# A minibinder for the Iapetusvirus Holliday junction resolvase

A phenylalanine on a target helix was the landmark of this site on the Iapetusvirus Holliday junction resolvase. Its ring lay in a strip of nonpolar side chains bordered by charged groups.

Target sequence: MFRRLPVDGNILRVVGIDPGSQSLGFSYFEHNIETNDPRLKFARTFHAESVMKSNPRFDIFGVRGKRLRLCGEFITRQLTELNPHIVCCEDAYLGRFPAAFRSLVEGVVCIQNAVYAWNEETRLWLVDPPTAKIAVGAPGRGGGKDAVRDALLKNKDFAFEVEVDLLDEHSVDSVAIGWWGLKRWIEENQPE

Starting 64-residue minibinder: MSRYTASEIYDLMRRFFSNLGDVSDSDVKRMMEIMRDLLQSGDPADMELLSILLDFFDRVMEAR

Here is the predicted structure of the unmutated complex.
């Protein structure tokens, strides 16, 4: 742990990102380190495809390049507004066909570059999907499509300022990613 | 810090540059492992190398 706490506050700010070129999940947590009160403030999904249809300036790029650029701009804007201490992202994992792995790597690179556009010194915290699922109490493997949502509905480890039932799958997955990072920080900095 | 230098990655690409169709399955796997290691580094220079390697990887996969 080498990240400095806020100068005038006891609130740690953590972001979770579920990468995707068409739909990107984004979650935001605040943790009061004095009272040990972690809270999910919001989670949302950015739909790059919807924005592309309404913005012709992206016609000079390929379709995939346009989607990735929009995701990067969204991320940088969110990070500028929130100014988080920790930014977490789902990792690209081996075990898929080369084209699938290549696409995952490209997505994470896009996010890492968007983080650097906001703050050159911030390193992205990467987590594999099973580890993020386990962090919120879902099965790491073999769970169905709704496993993470079901785990969040039972979760008592942090407070929810949003209705979990209203979150889509991308937002739900981003919550697992953000909580993994916040939980890791707590374990490393606030051991009991 | 990445396990690979820029020079090593460019040497790998240069070796295959004239005959992309001859890149083996084990070489593809090695490229994927290099991409994974660069990604884990998170260093801006490694992200630039990774972008270049992604473009090269596409050319290799298209040629095979």

The binder's second helix initially surrounded that ring, target Phe101, with Met32, Met35 and Arg36. Its third helix ran along the target from Tyr116, past Val109 and Val105, to Arg102 and Pro98. All structures and binding effects here were predicted by computation, not observed in experiments. Each mutant was made from, and compared with, the working design, meaning the best binder up to that point.

## 1. p.Met35Arg and p.Asp58Glu

With p.Met35Arg and p.Asp58Glu, predicted binding was much weaker. Binder Met35 had rested against target Phe101, and Asp58 had formed a salt bridge with target Arg102. The mutant could not be placed reliably. Burying a charge beside the ring may have been costly, but neither replacement was tested alone.

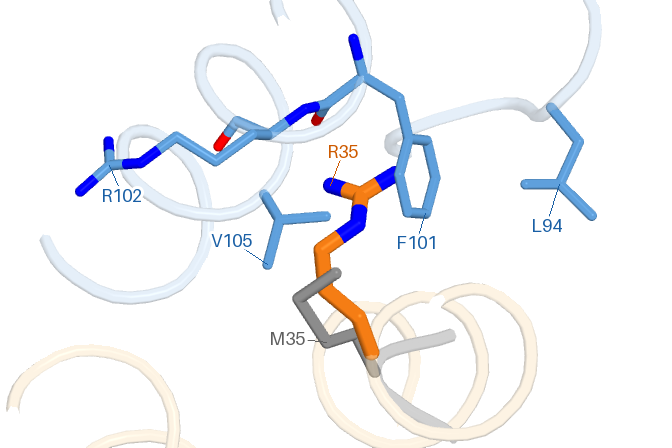
Binder p.Met35Arg, overlaid on the earlier pose near target Phe101 and Val105, with the old side chain gray, the new one orange and target residues blue. Only one of the repeated predictions is pictured each time, with dashes for its possible hydrogen bonds; only those that persist from model to model count as bonds in the text.

## 2. p.Arg36Tyr and p.Leu54Ala

Computed binding went down sharply with p.Arg36Tyr and p.Leu54Ala. No dependable arrangement emerged. Tyrosine could not reproduce the salt bridge from binder Arg36 to target Asp91, and alanine offered less surface than Leu54 had laid against target Arg102, Val105 and Glu106. Either loss could have mattered.

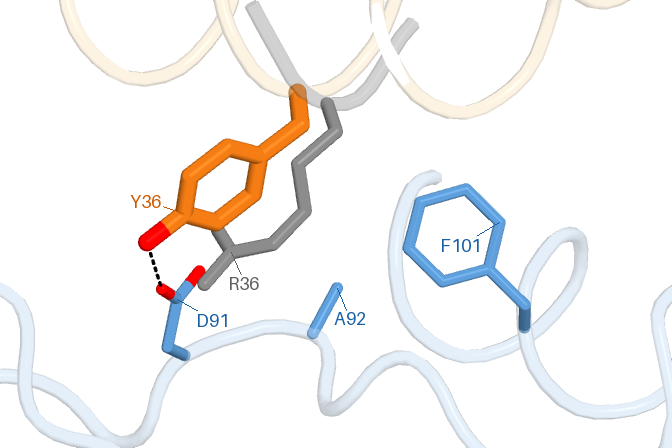
Binder p.Arg36Tyr beside target Asp91, Ala92 and Phe101.

## 3. p.Met47Phe

The single replacement p.Met47Phe made predicted binding weaker. Binder Met47, early in the third helix, had leaned on target Gln112. A rigid ring perhaps fitted there less well than a flexible chain, although the mutant's placement was too uncertain to tell.

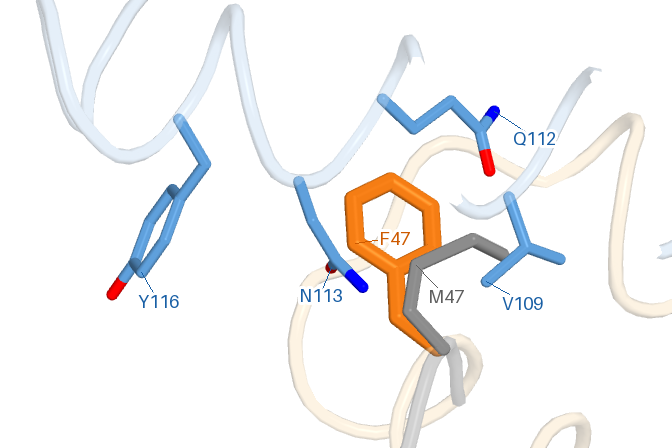
Binder p.Met47Phe among target Val109, Gln112, Asn113 and Tyr116.

## 4. p.Arg36His

With p.Arg36His, predicted binding was much stronger. The binder's arginine had made a salt bridge with target Asp91, hydrogen-bonded to the Ala92 backbone and touched Phe101. Histidine instead hydrogen-bonded to Asp91 and nestled against Asp91, Leu94 and Phe101, while binder Met32 lost contact with Leu94. A compact polar ring apparently suited this partly nonpolar corner better than a long charged chain. This mutant became the working design.

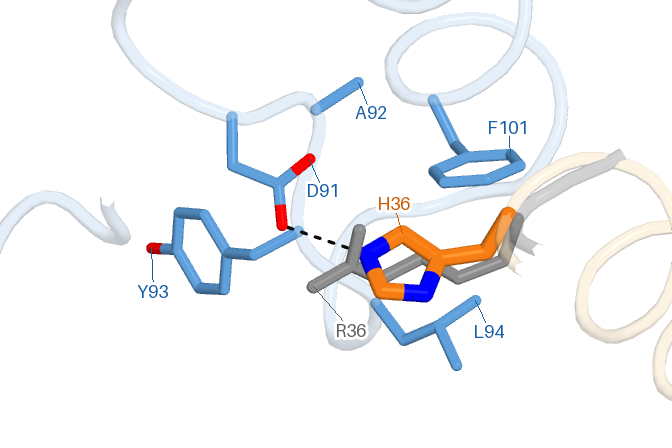
Binder p.Arg36His beside target Asp91, Ala92, Leu94 and Phe101.

## 5. p.Met32Ile and p.Leu39Tyr

Combining p.Met32Ile with p.Leu39Tyr sent computed binding far down. In the binder's second helix, Met32 had covered target Pro98 and Phe101, and Leu39 had met target Val108. Branching at one position or bulk at the other may have spoiled the fit, but there was no trustworthy structure to check.

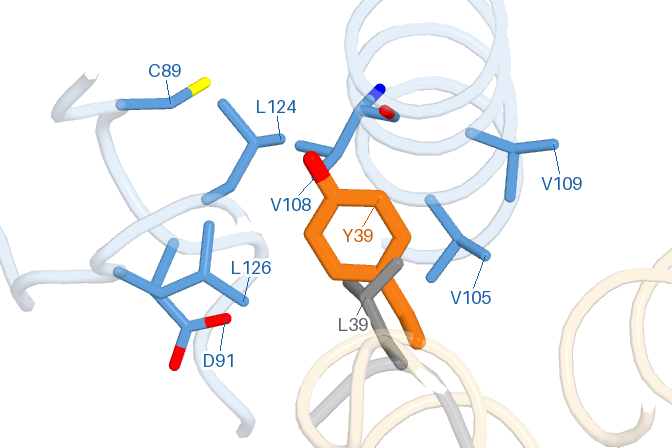
Binder p.Leu39Tyr, overlaid on the earlier pose near target Val105, Val108 and Leu126.

## 6. p.Gly42Ala

Predicted binding was weaker after p.Gly42Ala. In the loop between the binder's second and third helices, alanine kept glycine's backbone hydrogen bond to target Tyr116 and added both a backbone hydrogen bond and packing with target Arg123. These gains did not explain the decline; the turn possibly depended on glycine's backbone freedom.

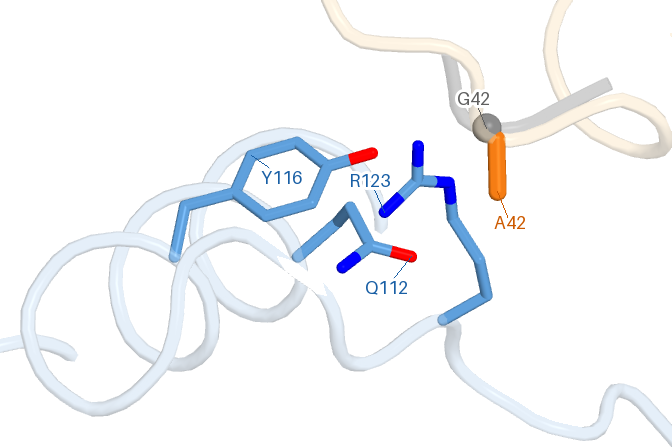
Binder p.Gly42Ala near target Gln112, Tyr116 and Arg123.

## 7. p.Leu39Met

Computed binding went down with p.Leu39Met. The binder's leucine had touched target Val108, whereas methionine also reached Ala92, Val105 and Leu126. Wider contact therefore did not mean a better fit. Leucine may have filled this nonpolar patch with less loss of flexibility.

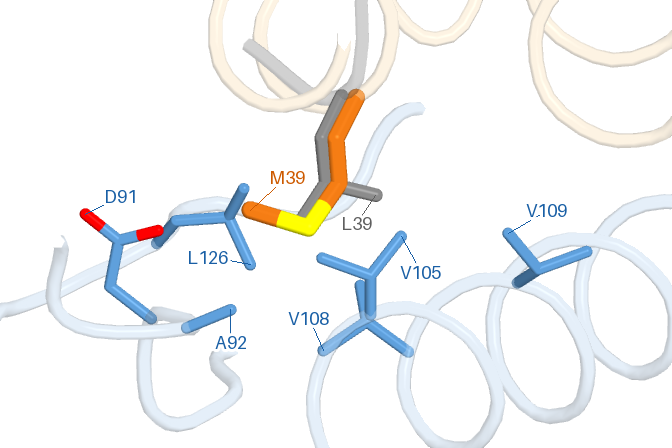
Binder p.Leu39Met among target Ala92, Val105, Val108 and Leu126.

## 8. p.Asp43Ser and p.Leu54Trp

Together, p.Asp43Ser and p.Leu54Trp gave much weaker predicted binding. Serine in the binder's loop gave up a salt bridge to target Arg123. Tryptophan kept leucine's partners, but binder Leu50 lost target Val105, and binder Phe57 lost target Pro98. The large ring may have propped the third helix away, though its effect was not isolated.

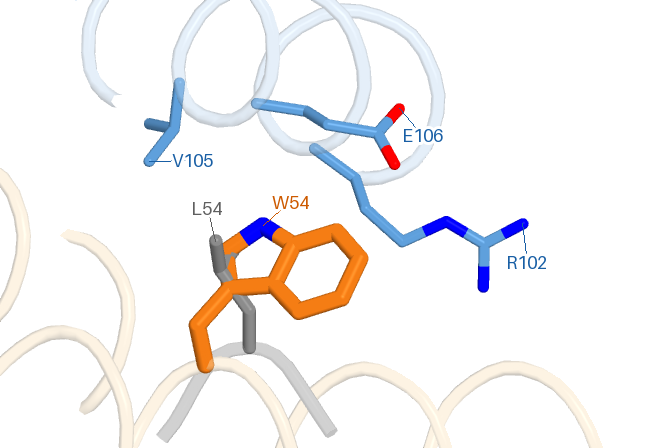
Binder p.Leu54Trp facing target Arg102, Val105 and Glu106.

## 9. p.Pro44Arg and p.Leu54Met

Computed binding went up with p.Pro44Arg and p.Leu54Met. Both third-helix positions kept their partners: target Tyr116 for binder Arg44, and target Arg102, Val105 and Glu106 for binder Met54. Binder Leu39 gained target Val105, while Asp58 stopped packing against target Arg102 but retained its salt bridge. The helices may have settled more comfortably, though neither replacement could be credited alone. Both joined His36 in the working design.

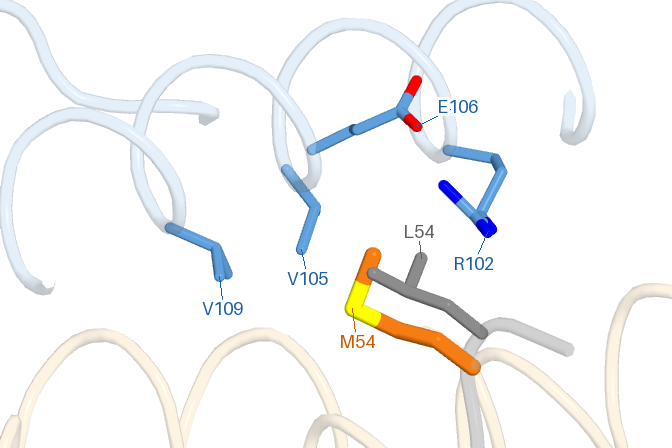
Binder p.Leu54Met facing target Arg102, Val105, Glu106 and Val109.

## 10. p.Met54Gly

The p.Met54Gly mutant had weaker predicted binding. Glycine only grazed target Arg102 and left Val105 and Glu106 untouched. Binder Leu39 also lost Val105, and binder Asp58 came near the similarly charged target Glu106. Lost packing, charge repulsion and glycine's poor helix-forming tendency were all plausible contributors.

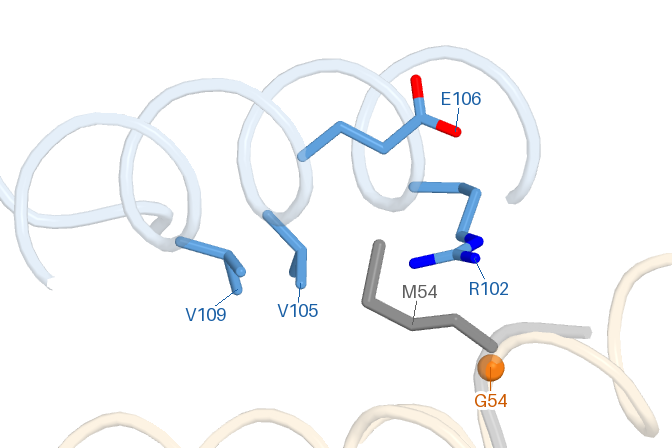
Binder p.Met54Gly opposite target Arg102, Val105 and Glu106.

## 11. p.Gly42Asn and p.Arg44Leu

After p.Gly42Asn and p.Arg44Leu, computed binding went down. Binder Asn42 traded the backbone hydrogen bond to target Tyr116 for bonds to Gln112 and the Leu124 backbone, while Leu44 still lay against Tyr116. Binder Leu39 gained a backbone bond to target Gln112 but lost Val105, and binder Asp43 and Met47 parted from target Arg123 and Val109, respectively. The new bonds seemingly did not repay those losses.

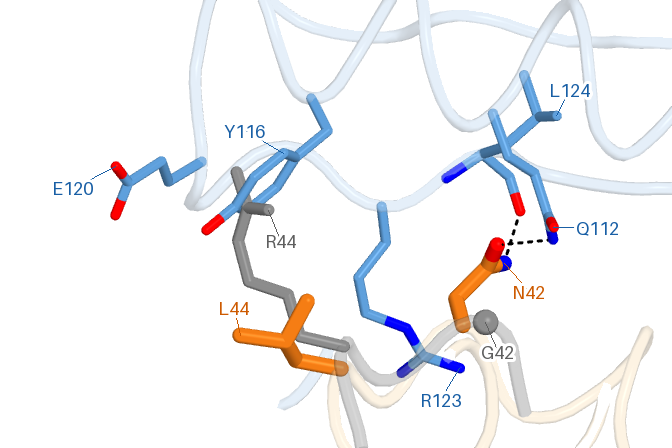
Binder p.Gly42Asn and p.Arg44Leu near target Gln112, Tyr116, Arg123 and Leu124.

## 12. p.Leu39Tyr and p.Leu50Ala

Predicted binding became far weaker with p.Leu39Tyr and p.Leu50Ala. The two binder leucines had together covered target Val105, Val108 and Val109, and the mutant's position was unresolved. Both mutants carrying Tyr39 fared badly, suggesting a poor fit for that ring, but each had a second replacement.

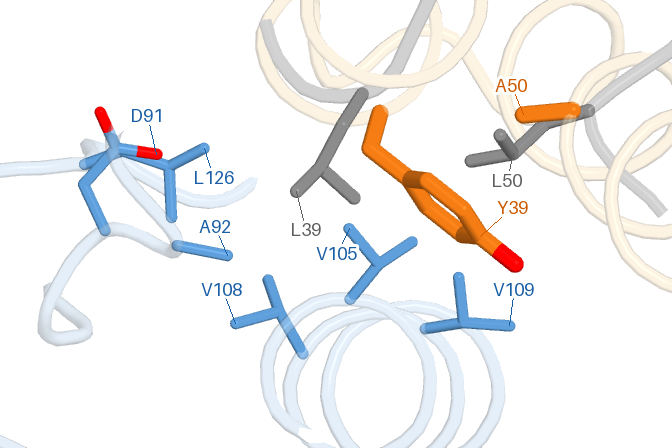
Binder p.Leu39Tyr and p.Leu50Ala, overlaid on the earlier pose near target Val105, Val108 and Val109.

## 13. p.Glu33Lys and p.His36Gln

Pairing p.Glu33Lys with p.His36Gln brought computed binding down. Binder position 33 still only brushed target Leu94. Binder Gln36 touched Leu94 and hydrogen-bonded to the target's Ala92 backbone, but lacked histidine's contacts with Asp91 and Phe101. That loss seemed the likelier cause, even though binder Leu39 gained target Val109.

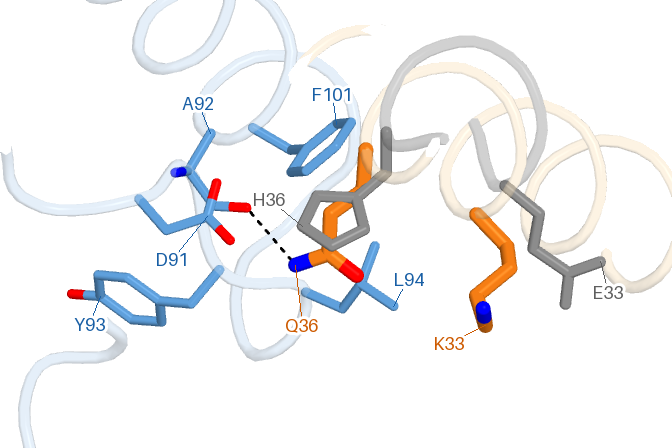
Binder p.His36Gln and p.Glu33Lys near target Asp91, Ala92, Leu94 and Phe101.

## 14. p.Phe17Gly and p.Asp43Phe

With p.Phe17Gly and p.Asp43Phe, predicted binding was essentially unchanged. Position 17, in the binder's first helix, had no consistent target contact in either form. Binder Phe43 exchanged the salt bridge with target Arg123 for packing against it, and binder Gln40 gained target Leu126, perhaps balancing the loss. Neither replacement was kept.

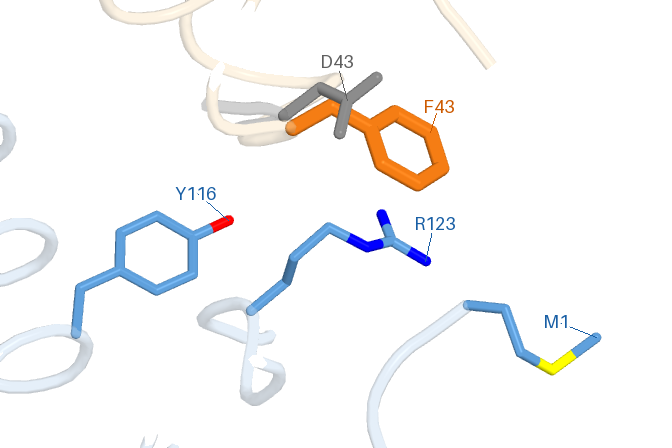
Binder p.Asp43Phe beside target Tyr116 and Arg123.

## 15. p.Glu33Met

Computed binding stayed about level with p.Glu33Met. Like glutamate, the binder's methionine scarcely reached target Leu94, so this second-helix position probably lay too far out to benefit from a nonpolar chain. The working design retained Glu33.

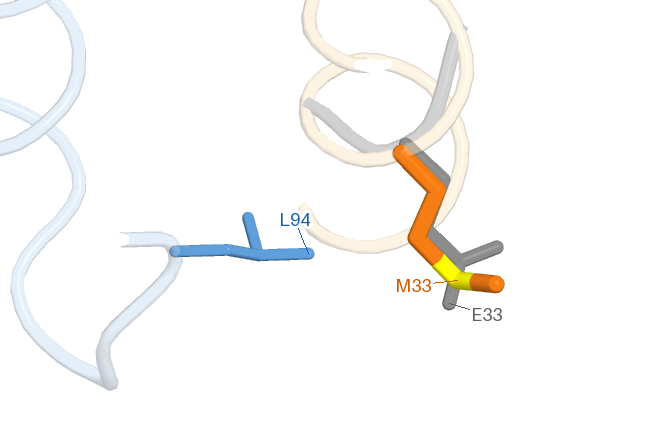
Binder p.Glu33Met near target Leu94.

## 16. p.Met32Trp

The replacement p.Met32Trp left predicted binding much weaker. Tryptophan met target Leu94, Pro98 and Phe101, as methionine did in the working design by then, but binder Val28 lost its contact with Pro98. The bulky ring may have wedged that end of the second helix away.

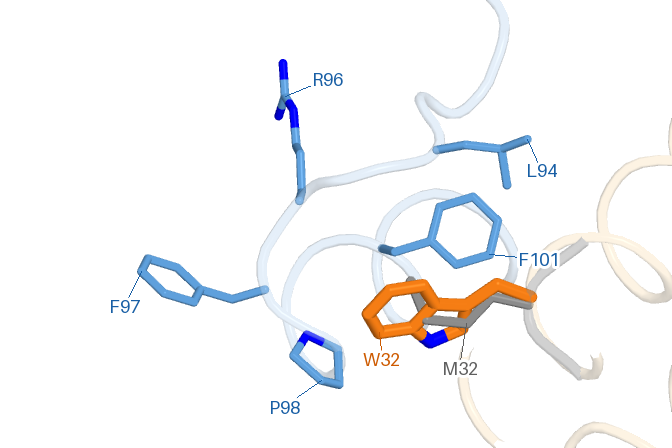
Binder p.Met32Trp among target Leu94, Phe97, Pro98 and Phe101.

## 17. p.Met32Leu and p.Asp58Ser

Computed binding went down steeply with p.Met32Leu and p.Asp58Ser. No convincing bound structure was obtained. Leucine changed the shape offered to target Leu94, Pro98 and Phe101, and serine removed the charge that had paired with target Arg102. Their contributions could not be separated.

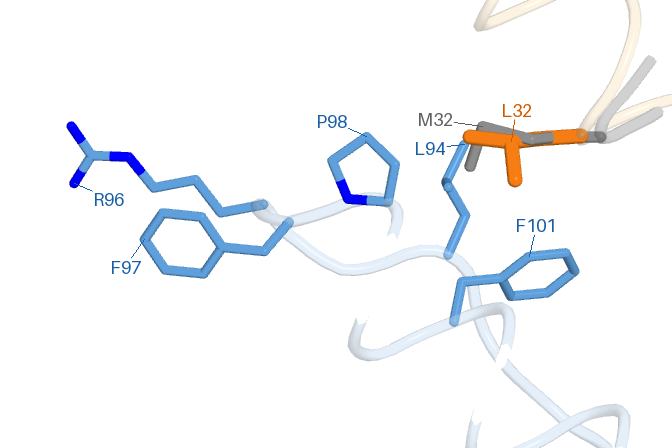
Binder p.Met32Leu among target Leu94, Phe97, Pro98 and Phe101.

## 18. p.Ile9Val and p.Gln40Arg

Predicted binding held roughly steady after p.Ile9Val and p.Gln40Arg. Binder position 9, in the first helix, made no lasting target contact either way. Arg40 turned a hydrogen bond with target Asp91 into a salt bridge, and binder His36 gained a bond to the target's Ala92 backbone. The cost of shedding water may have offset these gains. Neither replacement was carried forward.

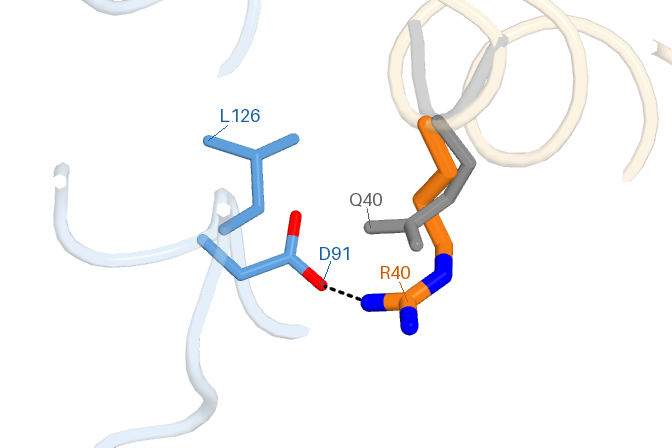
Binder p.Gln40Arg beside target Asp91 and Leu126.

## The final design and what the predictions favored

The best design was mutant 9, carrying p.Arg36His, p.Pro44Arg and p.Leu54Met. Its predicted binding was much stronger than that of the starting binder, and its interface was modelled with confidence.

Final sequence: MSRYTASEIYDLMRRFFSNLGDVSDSDVKRMMEIMHDLLQSGDRADMELLSILMDFFDRVMEAR

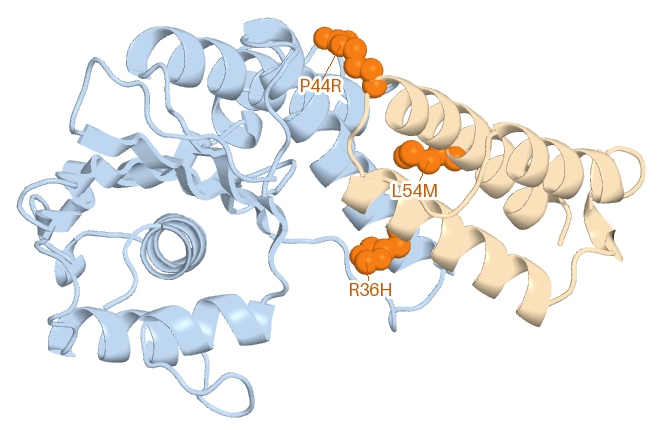
The final complex, with the target pale blue, the binder pale orange and the side chains that differ from the start as orange spheres.

The predictions favored medium-sized nonpolar side chains along the target's hydrophobic strip. Binder Met32 and Met35 lay against target Phe101, while Leu39, Met47, Leu50 and Met54 together covered target Val105, Val108 and Val109. Binder Val28, Phe57 and Met61 gathered around target Pro98, though none of the three was varied.

The clearest preference was histidine at binder position 36, which combined a hydrogen bond to target Asp91 with packing against Leu94 and Phe101. Glycine did best at loop position 42, and Arg44, against target Tyr116, was favored as a pair with Met54. Binder Asp58 supplied a negative charge for target Arg102, but its individual value remained untested. Binder positions 33, 40 and 43 appeared more tolerant.

The predictions argued against aromatic replacements at binder positions 32 and 47, methionine at 39 and removal of the side chain at 54. Evidence against tyrosine at 36 or 39, tryptophan at 54 and arginine at 35 came only from double mutants. Overall, the favored binder fitted closely along both helices, and extra bulk or additional contacts did not by themselves make predicted binding stronger.